The target is RelE1, the toxin of a toxin-antitoxin system from Pseudomonadota. The site lies mainly on its helices, where aromatic and aliphatic side chains mix with charged ones, most of them basic. All structures and binding outcomes here are computational predictions, not experimental measurements.

Target sequence, which may be one domain of the protein: MPRLIWSPAALWDVERLYRFLADKNPDAARRAAKSIREGMNILRDQPGAGRPVEDMEPEFREWFITFGDSGYVSLYRFDGETAVVLAVRHQREAGY

Starting binder, a nanobody (VHH): QLQLQESGPGLVKPSETLSLTCTVSGGSISGDIAYWGWIRQPPGKGLEWIGHIFFEEFTRYNPSLENRVTISVDTSKNQFSLKLSSVTAADTAVYYCARSHADIDSPGDVDVRGQGTLVTVSS

Modelled complex:
Amino acid sequence: MPRLIWSPAALWDVERLYRFLADKNPDAARRAAKSIREGMNILRDQPGAGRPVEDMEPEFREWFITFGDSGYVSLYRFDGETAVVLAVRHQREAGY
Amino acid sequence: QLQLQESGPGLVKPSETLSLTCTVSGGSISGDIAYWGWIRQPPGKGLEWIGHIFFEEFTRYNPSLENRVTISVDTSKNQFSLKLSSVTAADTAVYYCARSHADIDSPGDVDVRGQGTLVTVSS
């Protein structure tokens, strides 16, 4: 079964996204972080589910997580045994 | 109706490890993404932040405690814990577990706190 690992940078991204919401809408911040964790756990069973990223090597993929009318995009790499989450951003943010 | 309850020994010998557990009820650590942390109040002093865990994996600690601190979570028991190694009399305090939705490096930002448990470090 593939392992799912969170890089330090990805954990900082999750906290950044959480804190962006938390000051004004604590309930939304909690739901967003929960959606990110639950959405990424799907990759434990289906690590190839993410889409390839243009201009990156084939092992890099993006996985979309729906949240309300928008969502989050994660960048991860999969080597055949381990999926490593490298970054997380809001759908409306520019790049990584 | 979220409630936090500290448990653990009230007396610890110098140089040993202080170990406390916080039991969460009326909510779920895995289901309630937040900062789960520990604060303490030494006799006659203000509250001091010890550290917290976020997202079940992301720990941060008060720099003054210099890696003597470990905070961990056991989601199957709905508990999180504190280990503080190499204790001295200066570590005598009332220890509280806490939840916050803001960074809790300020104790006033805690939104749920346990009743506290006195831990005395003494020979």

Numbering runs sequentially along each chain and follows no antibody scheme. In the computed starting complex, the binder's CDR2 lays Phe54, Phe55 and Phe58 across a surface that includes target Trp6, Leu11, Trp12, Val14 and Tyr18, while its Glu56 and Glu57 pair with target Arg37. CDR1 reaches target Ala33 and Lys34 through Ile33, and CDR3 meets target Tyr18 and Arg30 through His101. Each variant is made from, and compared with, the best design so far, called the parent.

F54W, in CDR2, is favored by the calculation. Tryptophan covers target Val14, Glu15 and Tyr18 just as phenylalanine did, so the larger ring may simply fill that surface better. Its neighbors adjust: binder Ile33 gains target Arg30, and binder Glu57 settles against target Trp6 and Leu11. In exchange, binder Asp32 loses its salt bridge to Arg30, and target Tyr18 loses packing from binder Tyr35 and a hydrogen bond from binder His101, though its backbone hydrogen bond with His101 remains. Trp54 is carried forward.

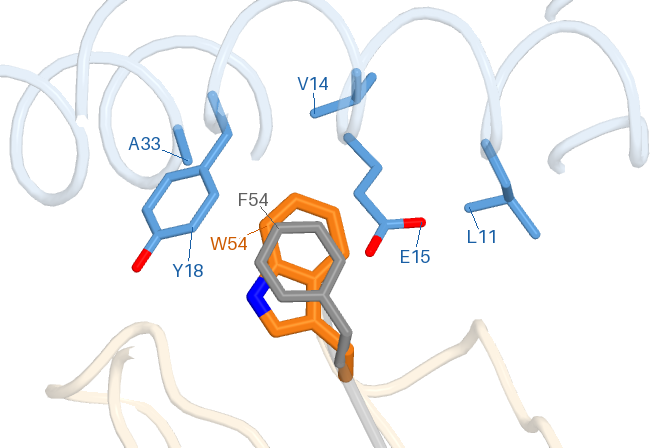
F54W beside target Val14, Glu15 and Tyr18, with the old side chain gray, the new one orange and target residues blue. Each close-up shows one of several predicted models, with close polar atoms joined by dashes; the text goes by what most predictions agree on, which may be fewer bonds.

I33F+F58I underperforms badly in silico. In the parent, Ile33 rests against target Tyr18, Arg30, Ala33 and Lys34, and Phe58 covers target Leu11, Trp12 and Glu15. The variant cannot be placed reliably, so there are no new contacts to inspect. Crowding at position 33 and loss of a broad aromatic face at 58 are both plausible causes.

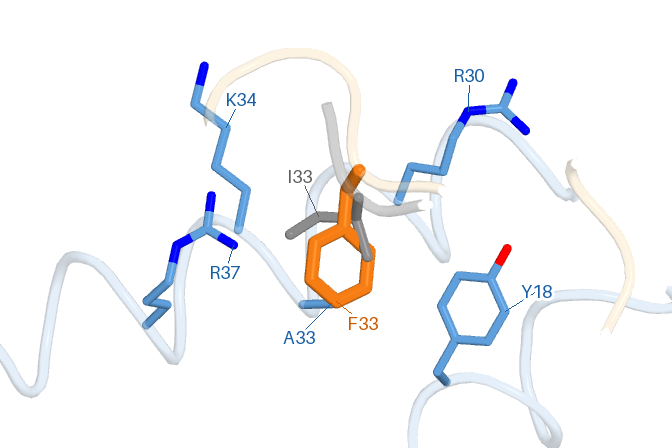
I33F among target Tyr18, Arg30, Ala33, Lys34 and Arg37.

The calculation strongly disfavors E56P+D109E, and no dependable binding geometry emerges. Proline removes the carboxylate that paired with target Arg37 and restricts the CDR2 backbone. Binder Asp109, in CDR3, had no lasting target contact, which makes the proline the likelier culprit, although the replacements are not separated.

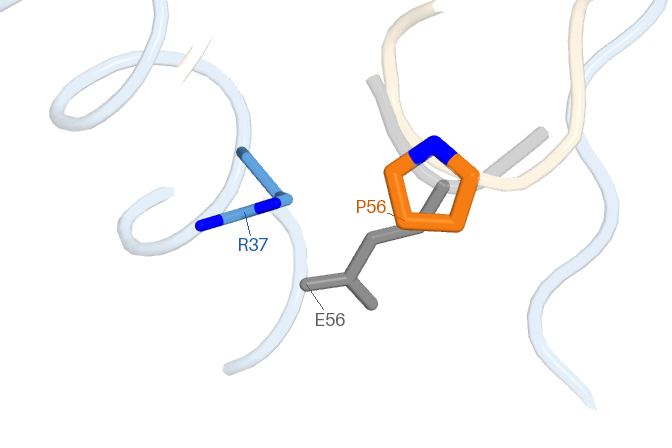
E56P next to target Arg37.

E56V+H101D is predicted to destabilize the complex greatly, leaving the binder's position uncertain. Valine cannot keep the salt bridge from Glu56 to target Arg37. His101 lay against target Arg30 and made a backbone hydrogen bond with target Tyr18. Aspartate might seem a natural partner for an arginine, but it is short and offers much less packing surface than a ring.

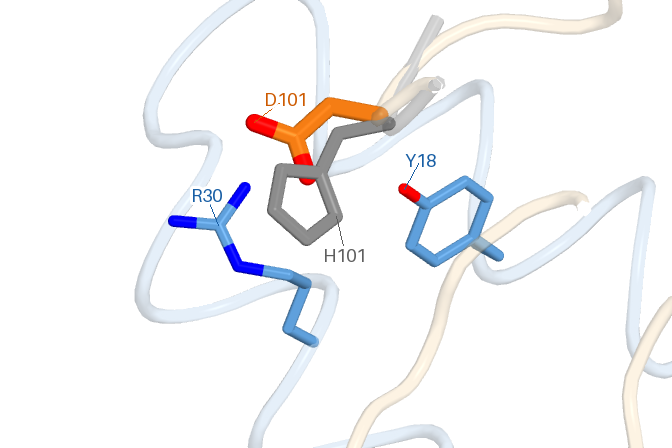
H101D near target Tyr18 and Arg30, with the variant laid onto the parent's pose.

S30T+I33D+F55I is heavily disfavored by the calculation and yields no trustworthy structure. Binder Ser30, in CDR1, had a backbone hydrogen bond with target Arg37. Aspartate at 33 puts a charge where a hydrophobic side chain was packed, and isoleucine at 55 removes a ring that spanned target Trp6, Leu11, Val14, Ala33 and Arg37. Either loss of packing could be costly.

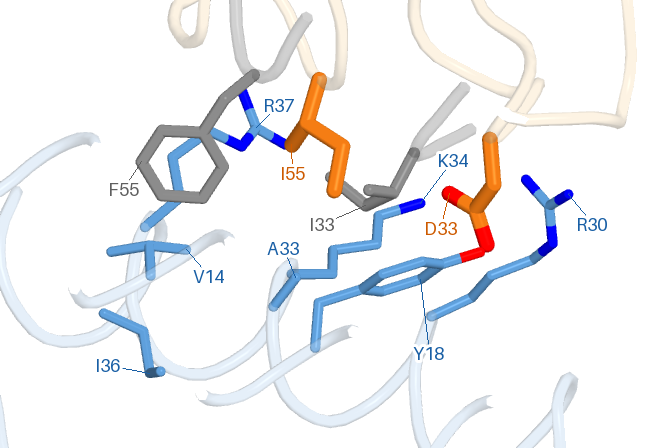
F55I and I33D with target Val14, Tyr18, Ala33, Lys34 and Arg37.

S30T+Y35R+F55L also underperforms by a wide margin in silico. Binder Tyr35 hydrogen-bonded to target Glu15, and arginine could in principle pair with that acid, but the model is too uncertain to show whether it does. Leucine keeps position 55 hydrophobic while giving up the flat ring, so shape may matter there as well.

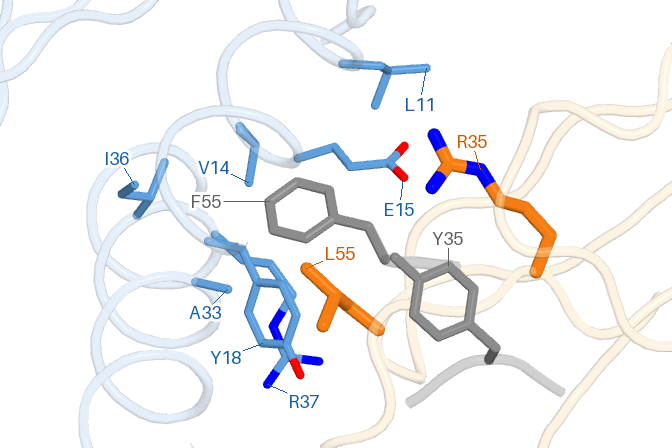
F55L and Y35R with target Leu11, Val14, Glu15, Tyr18 and Arg37.

E56F, on its own, is predicted to destabilize the complex severely. Glu56 both lay along target Arg37 and paired with its charge. A phenyl ring can stack on arginine but cannot form a salt bridge, and the variant finds no convincing placement. This parent appears to depend on the glutamate.

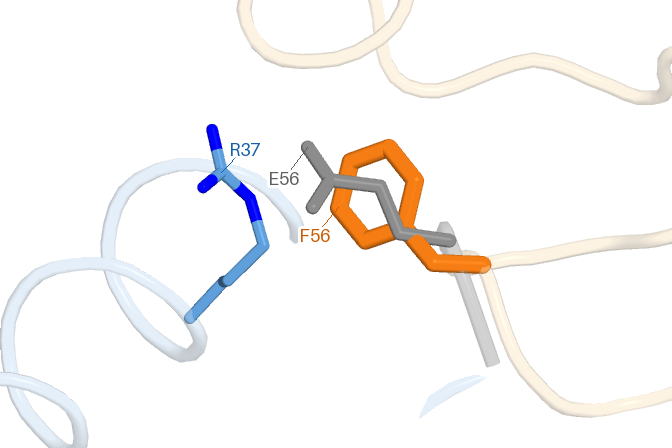
E56F beside target Arg37.

W54F+F55L+H101D is sharply disfavored by the calculation, again without a reliable arrangement of the chains. The variant undoes the favorable tryptophan, trims the ring at 55 and takes the histidine away from target Arg30. Each replacement shrinks a packing side chain, so the losses may add up.

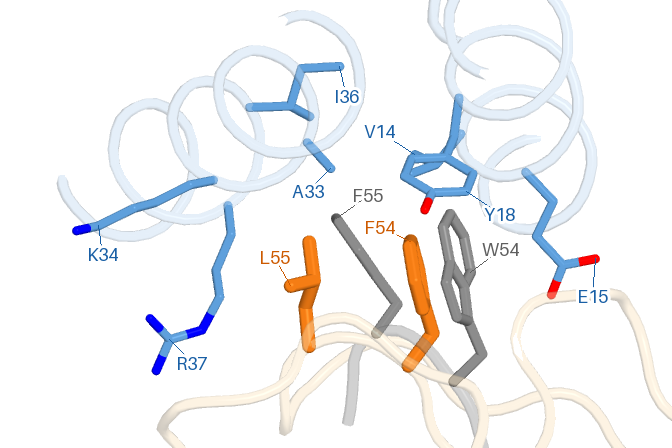
F55L and W54F with target Val14, Glu15, Tyr18, Ala33 and Arg37.

D32I+W54Y+E57D greatly underperforms the parent in silico, and the binder docks differently. Asp32 only grazed target Arg30, whereas Ile32 takes over the target Val14, Glu15 and Tyr18 surface formerly under Trp54 and makes a backbone hydrogen bond with target Arg37. Tyr54 moves to target Lys34 and Arg37, and binder residue 57 leaves target Trp6 and Leu11 to pair with Arg30. The new contacts seem a poor substitute for the aromatic fit of CDR2.

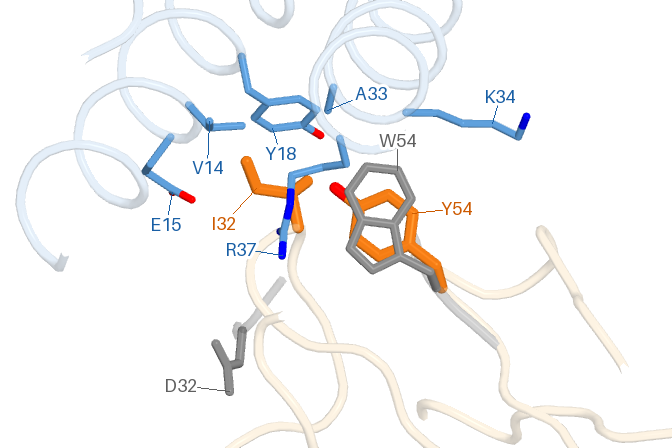
W54Y and D32I near target Val14, Glu15, Tyr18, Lys34 and Arg37, with the parent laid onto the variant's pose.

I33F alone is strongly disfavored by the calculation. No credible complex results, so one can only infer that this parent struggles to fit a ring where isoleucine sat among target Tyr18, Arg30, Ala33 and Lys34. The earlier I33F+F58I result therefore says little about position 58.

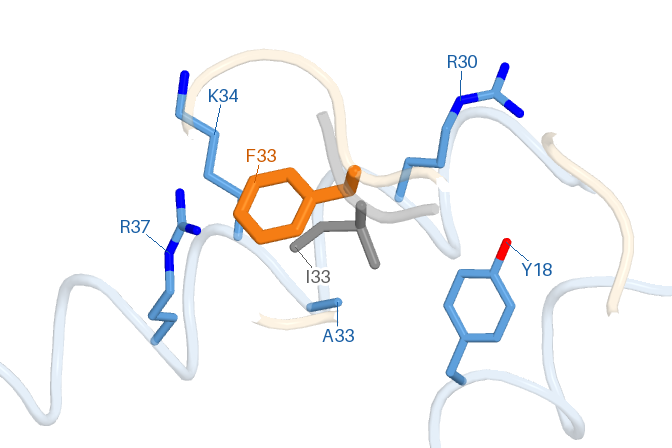
I33F with target Tyr18, Arg30, Ala33, Lys34 and Arg37 around it.

I33L+Y35D+F55Y is predicted to destabilize the complex substantially, and its geometry is unresolved. Aspartate at 35 would set a negative charge near target Glu15, which the tyrosine hydrogen-bonded. Tyr55 would bring a hydroxyl to a largely nonpolar patch, and Leu33 changes the branching against target Ala33 and Lys34. Any of these could contribute.

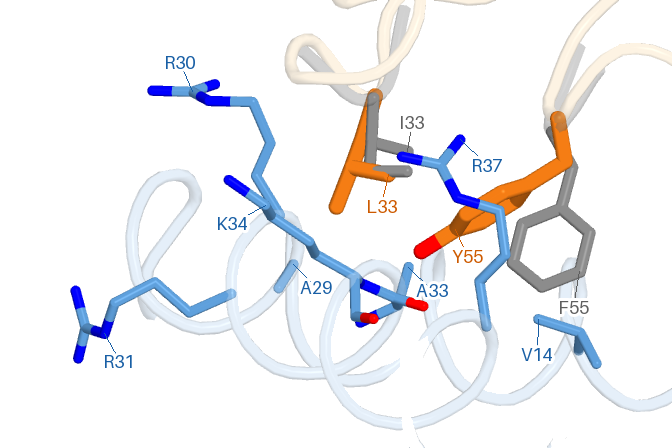
I33L and F55Y near target Val14, Arg30, Ala33, Lys34 and Arg37, with the variant laid onto the parent's pose.

G31D+D103S outperforms the parent in silico. In CDR1, Gly31 hardly reached target Lys34, and Asp31 now forms a salt bridge with it. In CDR3, Asp103 had no persistent contact in the parent, while Ser103 hydrogen-bonds to target Arg19. Serine also removes a charge that sat near target Glu15 in the starting design. Binder Ile33 slips off target Tyr18 and Arg30 but keeps Ala33 and Lys34. Better polar matching probably explains the gain, though neither replacement can be credited alone. Both are carried forward.

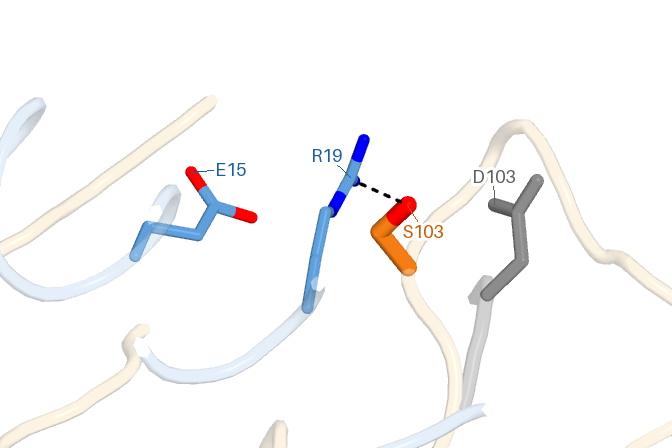
D103S with target Glu15 and Arg19.

Against this new parent, E56F+H101I+S106L is disfavored by the calculation. Phe56 still lies on target Arg37, without the salt bridge. Ile101 keeps the backbone hydrogen bond with target Tyr18 and extends its packing from target Arg30 to Pro26. Position 106, in CDR3, makes no regular contact as serine or leucine. Binder Asp32 regains its salt bridge to Arg30, while Glu57 loses target Leu11. With gains and losses mixed, the contacts do not identify the cause.

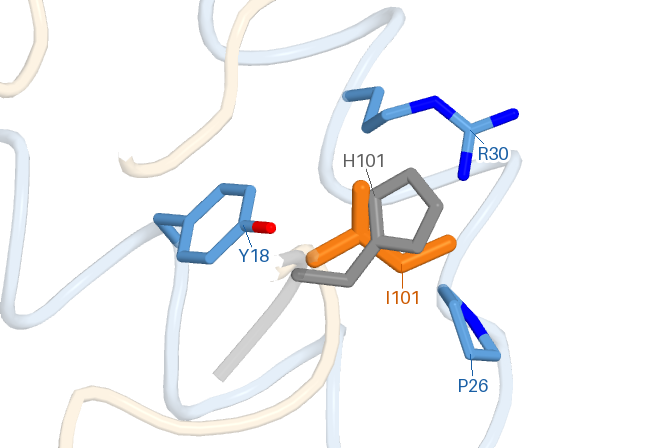
H101I with target Tyr18, Pro26 and Arg30.

D31W+F58M+R60K underperforms markedly in silico. Trp31 touches target Lys34 but forfeits the salt bridge, and Met58 keeps target Leu11 and Glu15 while losing Trp12. Binder Arg60 also lay against Trp12 and paired with Glu15, and the shorter lysine does neither despite its equal charge. Binder Tyr35 no longer packs against Glu15, and the hydrogen bond from Ser103 to target Arg19 goes too. Uncovering Trp12 while breaking charge pairs is a likely explanation.

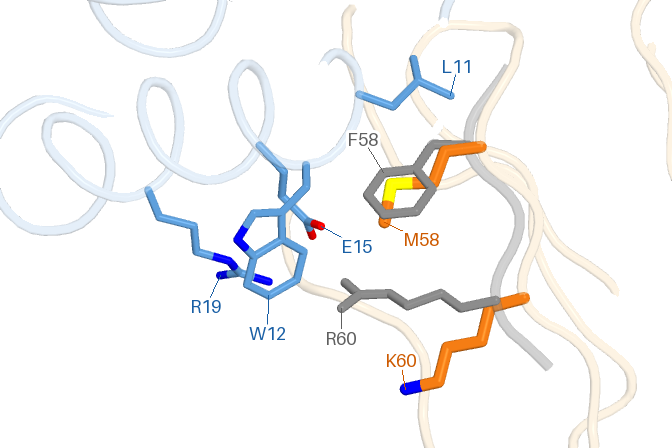
F58M and R60K with target Leu11, Trp12, Glu15 and Arg19.

I33F, now on the parent carrying Asp31 and Ser103, is predicted to destabilize the complex. The penalty is smaller than before, and this time the ring can be located: it keeps target Ala33 and Lys34 and adds Arg37. Elsewhere, binder Ser103 loses its hydrogen bond to target Arg19, which may offset the extra packing.

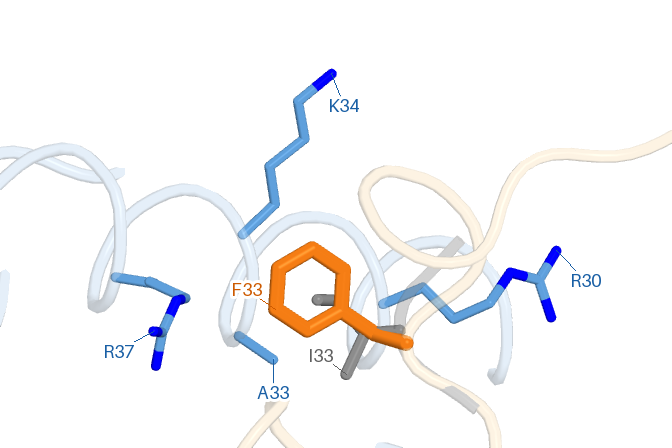
I33F beside target Arg30, Ala33, Lys34 and Arg37.

I33F+E56F+H101I is favored by the calculation, and all three replacements are kept. Phe33 adds target Arg37 to its contacts with Ala33 and Lys34, Phe56 lies against the same arginine without the former salt bridge, and Ile101 adds target Pro26 while holding Tyr18 and Arg30. Binder Asp32 pairs with Arg30 again, although binder Arg99 now brings a like charge close to it. Each replacement has appeared in a disfavored variant of this same parent, so their value appears to depend on context. Perhaps the two rings together enclose Arg37 well enough to repay the lost charge pair, but the absence of S106L may matter too.

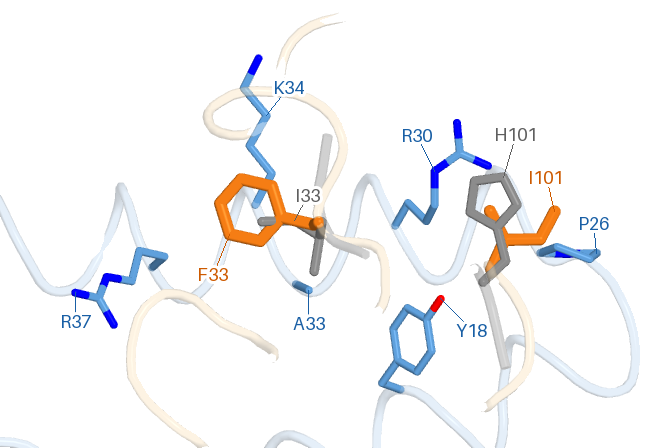
I33F and H101I with target Tyr18, Pro26, Arg30, Ala33, Lys34 and Arg37.

The best design overall is this variant, G31D+I33F+F54W+E56F+H101I+D103S relative to the start. It far outperforms the starting nanobody in silico, and its interface is predicted with confidence.

Final sequence: QLQLQESGPGLVKPSETLSLTCTVSGGSISDDFAYWGWIRQPPGKGLEWIGHIWFFEFTRYNPSLENRVTISVDTSKNQFSLKLSSVTAADTAVYYCARSIASIDSPGDVDVRGQGTLVTVSS

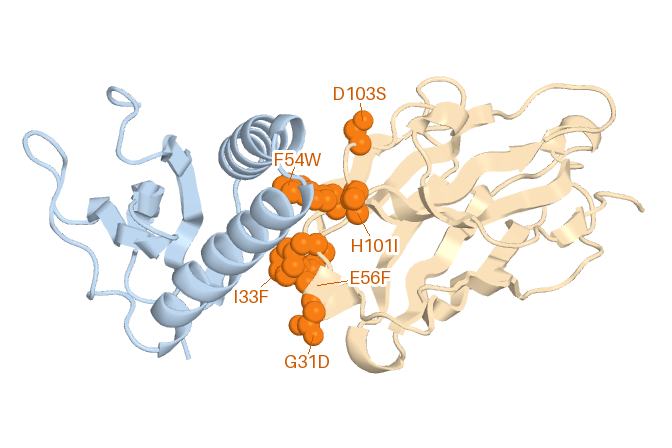
The whole final complex, with the target pale blue, the binder pale orange and the side chains that differ from the start as orange spheres.

Against RelE1, the predictions favor an aromatic CDR2 core: Trp54 over target Val14, Glu15 and Tyr18, Phe55 on the patch around target Trp6, Leu11 and Ala33, and Phe58 against target Trp12. Only the tryptophan's benefit is isolated, and the case for the phenylalanines rests on their contacts and on combined replacements. Beside this core, the calculation prefers Phe33 and Phe56 on target Arg37 together with aliphatic Ile101 on target Pro26 and Arg30.

The favored polar partners are binder Tyr35 and Arg60 for target Glu15, and acidic side chains for the basic rim, with Asp32 at target Arg30 and Asp105 at target Arg19. Binder Asp31 and Ser103 are favored as a pair, though their initial contacts are not evident in the final interface.

The predictions argue against variants that shrink the core rings, put aspartate at binder positions 33, 35 or 101, or give up the contacts with target Trp12 and Glu15. They also argue against installing phenylalanine singly at 33 or 56: unless positions 33, 56 and 101 change together, isoleucine at 33 and glutamate at 56 remain the favored choices among those tried.